Researcher: How does a small helical binder hold a surface crowded with long, flexible, positively charged side chains, with only a little hydrophobic area beside them? That is the problem at this site on 50S ribosomal protein L35Ae from a Nitrososphaeria archaeon.

The target sequence is: MAWLIGYVLSERFKRSGRSKKKKDYILDFPGVNDKETASLLVGREIEYRDNFVRVEGKIVRTHGVRGRVRARFTKPLPGGFWKGKVYLRVDKPVLEVAKYVEGSYQTV

The starting 80-residue minibinder is: HESEKERIKRLAFRVIDILEYLVDNDPDFDEDEYPEEVDEVFLMLAQAAMNADKQGLIDALNVLRSFAPGLYEKLMRALQ

The predicted pose of the binder on its target:
Amino acid sequence: MAWLIGYVLSERFKRSGRSKKKKDYILDFPGVNDKETASLLVGREIEYRDNFVRVEGKIVRTHGVRGRVRARFTKPLPGGFWKGKVYLRVDKPVLEVAKYVEGSYQTV
Amino acid sequence: HESEKERIKRLAFRVIDILEYLVDNDPDFDEDEYPEEVDEVFLMLAQAAMNADKQGLIDALNVLRSFAPGLYEKLMRALQ
Repeated sequence: MAWLIGYVLSERFKRSGRSKKKKDYILDFPGVNDKETASLLVGREIEYRDNFVRVEGKIVRTHGVRGRVRARFTKPLPGGFWKGKVYLRVDKPVLEVAKYVEGSYQTV
Repeated sequence: HESEKERIKRLAFRVIDILEYLVDNDPDFDEDEYPEEVDEVFLMLAQAAMNADKQGLIDALNVLRSFAPGLYEKLMRALQ
């Protein structure tokens, strides 16, 4: 089993924001550098992990043209989320996925 | 000498780019009224783009039109 490892860059807040809204998060997966490659990740389940918590989420769409993605989690991420990692399970043979992702991944 | 697949893929990515902008910036549209529907449209668009799937692109646009006709019209206008 292999995983792509990514990082939380920022929170999505205030879009003309009036009341409190669910937060989305902008993620970066090293090696995912264009919209086509990022589109392979849309709809996939993810898990944020740090030393204290694990939080499930899902990639909901691409974000911009540089390979970033927008994700939604089942609960808000803790402060300090830039220190945690986001794990995305590789569901296809590693060889097929590897041709689209040049960044790091881990076998668990 | 672009193939039809390349043309469909490029169109799908352009649709995705424009819709990302509209969902984030259109003052007349509130994503939180239709969060699951918006997520579904983007999933369908991503799949259509990856597969160069013309019918999939059409299907995604029809879903968008069903719950967000105003956003659909702005998207179609921007594509012209």

Modeller: The binder's first helix and the following loop meet mostly charged residues, while its second helix also covers the target's Leu40, Val42 and Val60. All structures and binding effects here are model predictions, and experiments might disagree.

Researcher: The first step is E20H. In helix 1, Glu20 forms a salt bridge with the target's Lys35 and hydrogen bonds to Thr62 and the Gly64 backbone. What happens?

Modeller: The substitution is predicted to destabilize the complex greatly, and no reliable binding arrangement emerges. Histidine is mostly neutral, and probably cannot satisfy three partners as the carboxylate does.

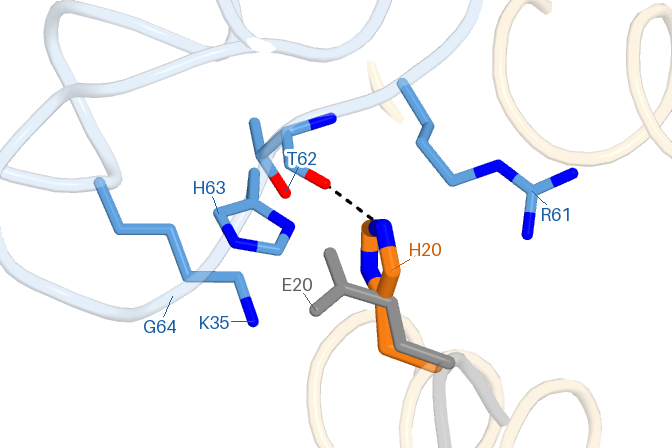
E20H beside target Lys35, Thr62 and Gly64, with the old side chain gray, the new one orange and target residues blue. Here and below, any dashes link polar atoms that lie close in one sampled model; the discussion ignores those that don't recur across predictions.

Researcher: What about D24Y with F42E? Asp24 in helix 1 pairs with the target's Arg12 and Arg70, and Phe42 in helix 2 rests against its Arg61.

Modeller: By the score, this is far inferior to the start, and its placement is uncertain. Losing either the salt bridges or the aromatic packing could be responsible.

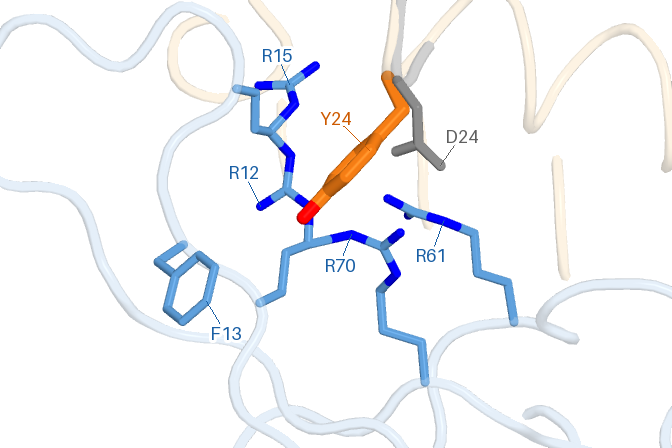
D24Y near target Arg12 and Arg70, overlaid on the earlier design's pose.

Researcher: Phe13, in helix 1, lies against the target's Lys35 and Glu36. How does F13A fare?

Modeller: A large destabilization is predicted, with no dependable pose. Even charged residues have hydrocarbon stems that a ring can cover, and alanine is probably too small to do so.

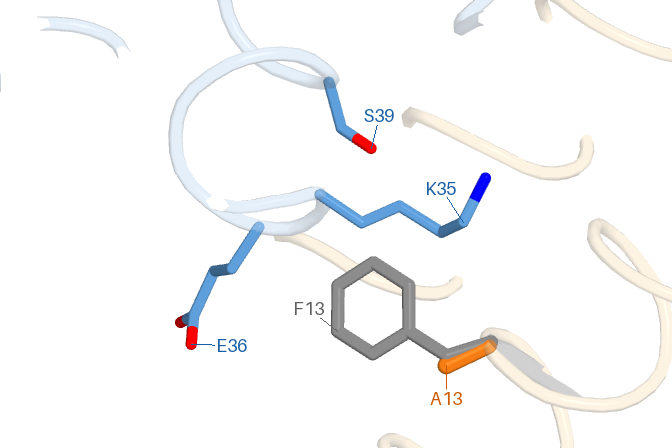
F13A near target Lys35 and Glu36, overlaid on the earlier design's pose.

Researcher: And F13Y, at that same contact?

Modeller: It is inferior to the start by the score. Tyrosine still lies against the target's Lys35 and Glu36, so the contacts do not explain the loss. Its hydroxyl may be costly to take out of water.

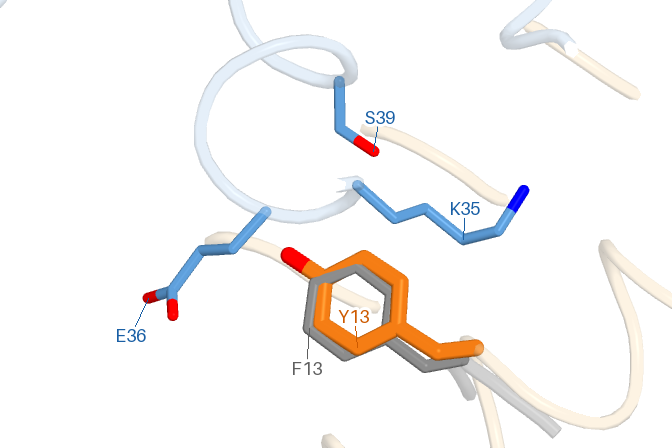
F13Y with target Lys35, Glu36 and Ser39.

Researcher: What does D24N do, where the binder pairs with the target's Arg12 and Arg70?

Modeller: It is predicted to destabilize the complex, and the pose becomes uncertain. Asparagine is nearly the same size as aspartate but neutral, which suggests that the charge matters.

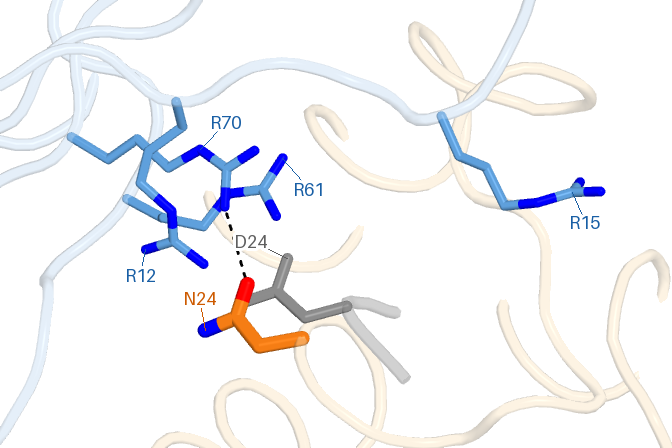
D24N with target Arg12 and Arg70.

Researcher: Take D17A with F42W. Asp17 in helix 1 touches the target's Lys35 and forms a salt bridge with it, while Phe42 covers its Arg61.

Modeller: The pair scores as far inferior to the start and cannot be placed with confidence. The missing charge, the bulkier ring or both may be at fault.

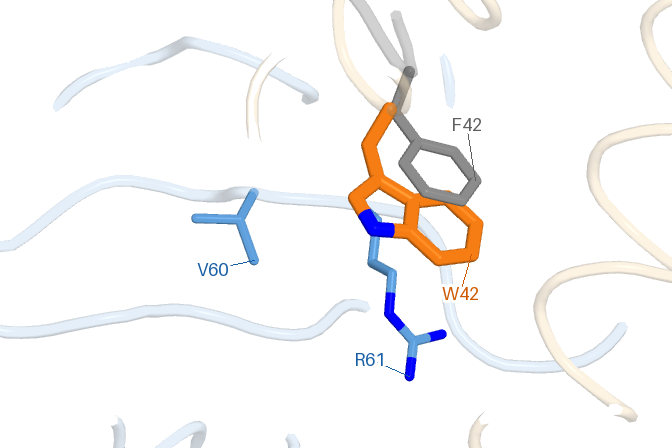
F42W with target Val60 and Arg61.

Researcher: And E31D with F42K? Glu31, in the loop, pairs with the target's Arg61 and Arg72, close to the like charge of target Asp24. Phe42 again starts against Arg61.

Modeller: Together they are predicted to destabilize the complex severely, leaving no trustworthy pose. Aspartate has less reach, and lysine puts a positive charge near an arginine, but this step cannot separate those effects.

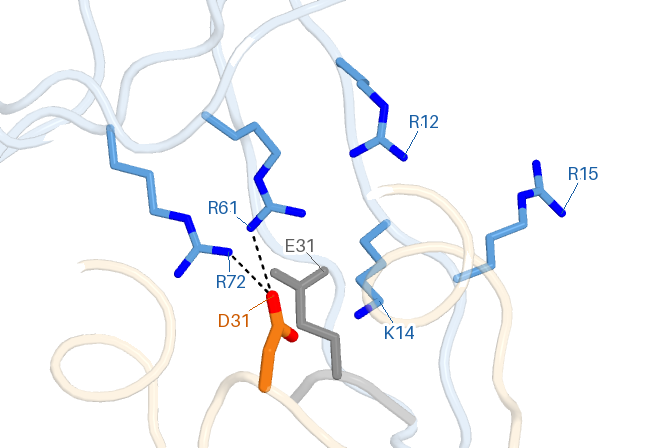
E31D with target Arg61 and Arg72.

Researcher: Pro35, in helix 2 of the binder, only grazes the target's Arg72. What comes of P35M?

Modeller: It is superior by the score and becomes the best design so far. Met35 lies against Arg72, probably helped by its longer, flexible chain. The binder's loop also gains contacts: Asp30 touches and pairs with target Arg18, and Glu31 pairs with target Lys14.

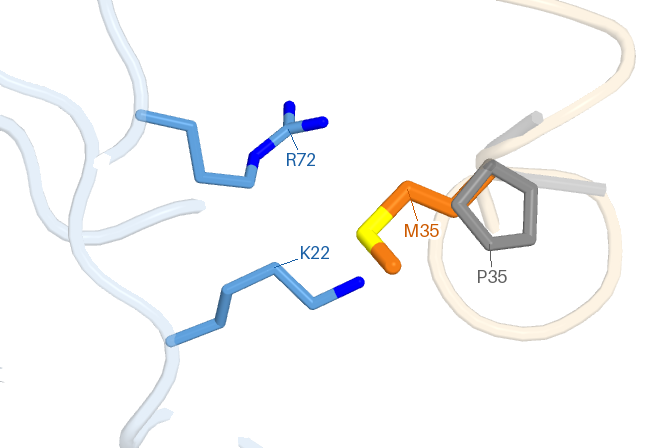
P35M with target Lys22 and Arg72.

Researcher: Glu31 now has salt bridges to the target's Lys14, Arg61 and Arg72. How does E31Y compare?

Modeller: Against the Met35 design, it is predicted to destabilize the complex greatly, and no convincing pose remains. A bulky neutral ring seems a poor replacement for an acid among three positive charges.

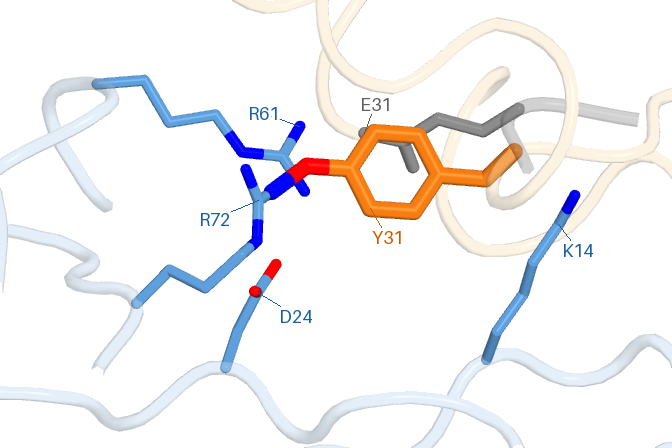
E31Y with target Lys14, Asp24, Arg61 and Arg72.

Researcher: What about E33K? That loop glutamate has no lasting contact with the target.

Modeller: The variant is inferior by the score, so Glu33 stays. Lys33 finds no stable partner either, and the binder's Asp30 stops packing against target Arg18. Reversing a charge may weaken the longer-range attraction to this positive surface.

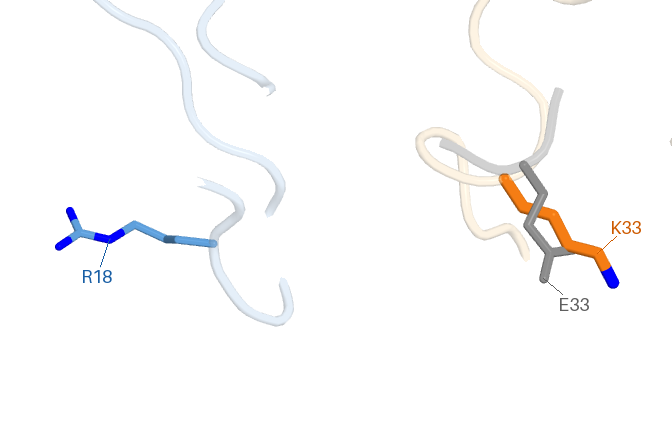
E33K with target Arg18.

Researcher: Consider R7K with P27W. Arg7 in helix 1 has no persistent target contact, and Pro27 in the loop just brushes the target's Arg15.

Modeller: The pair is predicted to stabilize the complex, and both join Met35 in the best design so far. Neither new residue contacts the target consistently, and the binder loses Asp30's packing on Arg18 and Glu31's salt bridge to Lys14. The contacts leave the gain unexplained, and neither substitution can be credited alone.

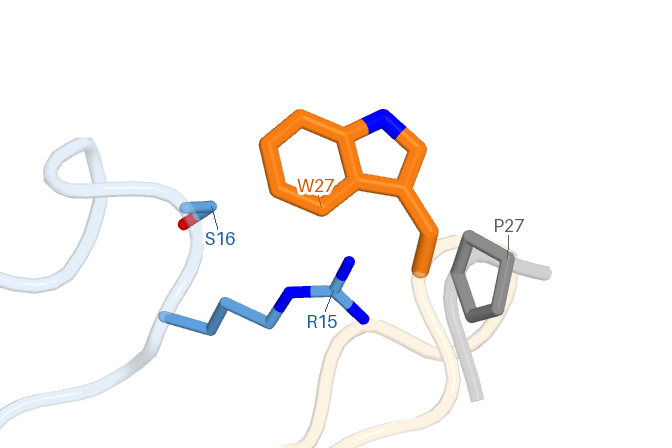
P27W with target Arg15 and Ser16.

Researcher: In this design, Met35 rests against the target's Lys22 and Arg72. What does M35E do?

Modeller: It is superior by the score, so Glu35 is carried forward with Lys7 and Trp27. Glutamate keeps the packing on Arg72 and forms salt bridges with it and with target Lys14. It probably offers methionine's reach plus a complementary charge. Elsewhere, the binder's Asp24 gains a salt bridge to target Arg61, while Glu31 stops packing on Lys14.

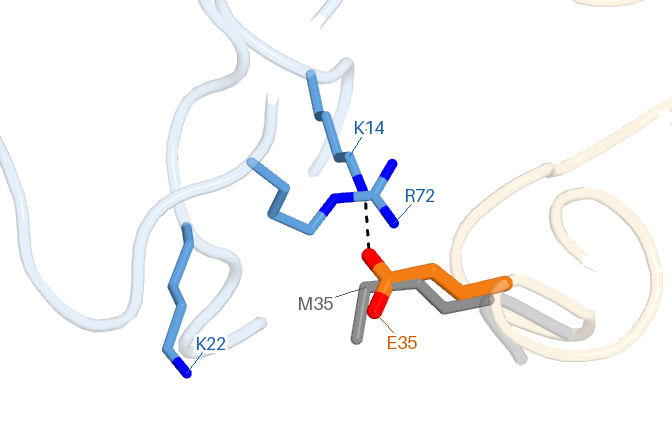
M35E with target Lys14, Lys22 and Arg72.

Researcher: How about E31Q? Glu31 still pairs with the target's Arg61 and Arg72 and sits near target Asp24.

Modeller: Relative to the Glu35 design, this is predicted to destabilize the complex. Gln31 makes a hydrogen bond to Arg61, and the binder's Trp27 gains a backbone hydrogen bond to target Arg15. Two salt bridges apparently outweigh those bonds and any relief from repulsion.

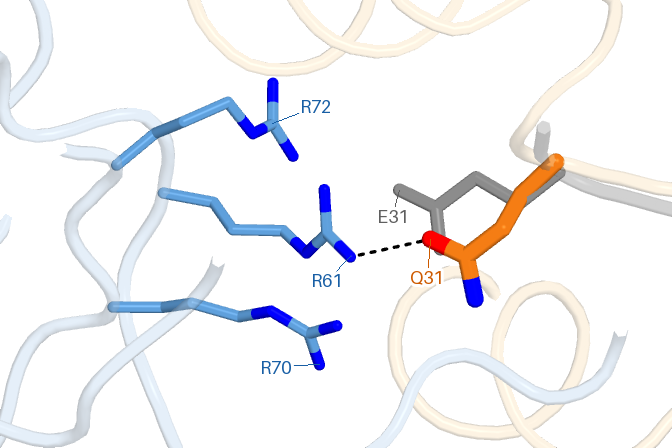
E31Q with target Arg61, Arg70 and Arg72.

Researcher: And E31D alone, replacing the same partner of Arg61 and Arg72?

Modeller: It comes out far inferior by the score. Asp31 rests against target Lys14 and pairs with neither arginine. The binder also loses Asp17's packing on Lys35 and Asp24's salt bridge to Arg61. With tyrosine and glutamine also unfavorable, the position seems to need both glutamate's charge and its length.

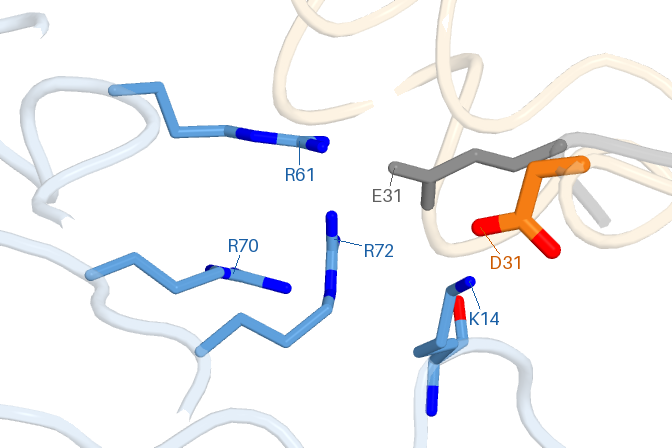
E31D with target Lys14, Arg61 and Arg72.

Researcher: Met50, in helix 2, covers the target's Ser39 and Leu40. What is the effect of M50S?

Modeller: Predicted stability is essentially unchanged, and the best design so far keeps methionine. Ser50 hardly reaches those residues, but the binder's Phe13 now touches target Ser39, and Asp30 pairs with target Arg18. Either these gains compensate or methionine contributes little.

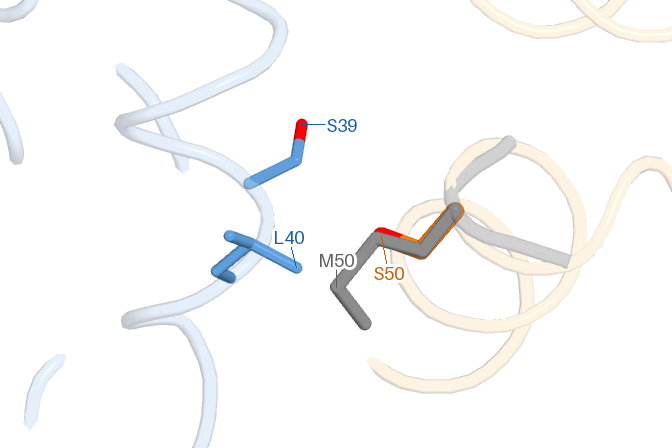
M50S with target Ser39 and Leu40.

Researcher: What about E20M, where glutamate links the target's Lys35, Thr62 and Gly64 backbone?

Modeller: The prediction is a strongly destabilized complex. Met20 lies against the target's Arg61, Thr62 and Arg70 but makes none of glutamate's polar bonds. The binder's Asp39 gains a salt bridge to target Lys58, while Asp17 loses its packing on Lys35 and Asp24 its bridge to Arg61. As with histidine, the missing carboxylate is the likely cause.

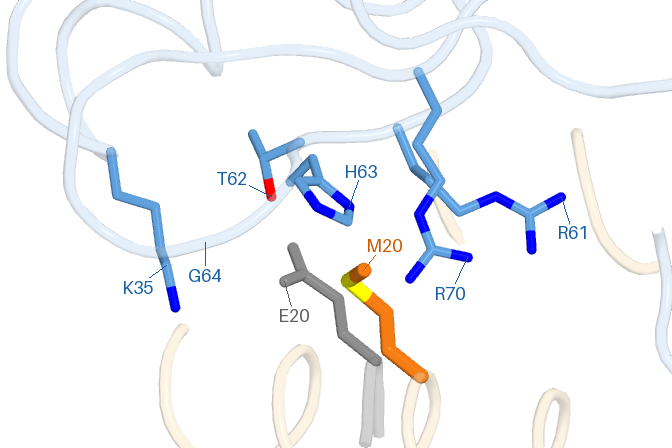
E20M with target Lys35, Arg61, Thr62, Gly64 and Arg70.

Researcher: How does F13Y fare in the Glu35 design, where Phe13 still covers the target's Lys35 and Glu36?

Modeller: It is again inferior by the score. Tyrosine keeps both contacts, so the cause remains unclear, though the hydroxyl appears unwelcome in both backgrounds.

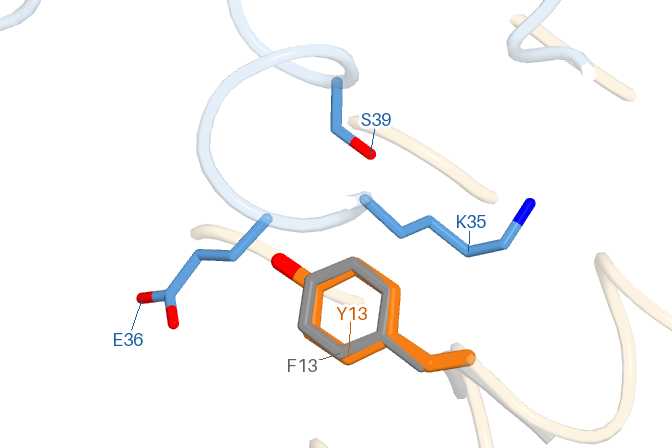
F13Y with target Lys35, Glu36 and Ser39.

Researcher: Which design is best overall?

Modeller: The one carrying R7K, P27W and P35E. It is far superior to the start by the score, and its interface is predicted with confidence.

Its sequence is: HESEKEKIKRLAFRVIDILEYLVDNDWDFDEDEYEEEVDEVFLMLAQAAMNADKQGLIDALNVLRSFAPGLYEKLMRALQ

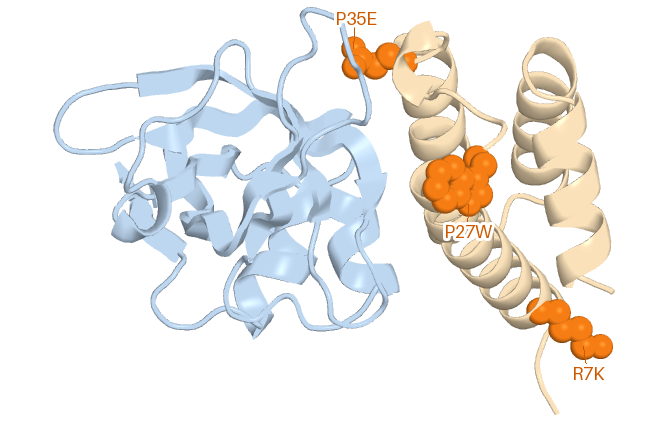
The whole final complex, with the target pale blue, the binder pale orange and side chains that differ from the start as orange spheres.

Researcher: So what does this target want from a binder?

Modeller: The predictions favor acids placed to reach particular partners. The binder's Glu20 serves the target's Lys35, Thr62 and Gly64 backbone, and its Asp24 serves Arg12, Arg61 and Arg70. Glu31 spans the target's Arg61 and Arg72, and Glu35 spans Lys14 and Arg72. At binder position 13, phenylalanine is preferred to alanine or tyrosine, while position 50 tolerates serine.

Other modelled contacts are never tested alone. The binder's Lys9, Asp17 and Asp32 pair with the target's Glu36, Lys35 and Lys14 respectively, and its Asp39 pairs with Arg61 and Arg72. Its Phe42 covers target Arg61, and Leu43 and Ala46 cover target Val42. Every pair of substitutions that replaces Phe42 scores poorly, so keeping it is the cautious choice.

Above all, the predictions argue against neutralizing the binder's acids at 20, 24 or 31, shortening Glu31, or putting a positive charge at position 33 in the loop.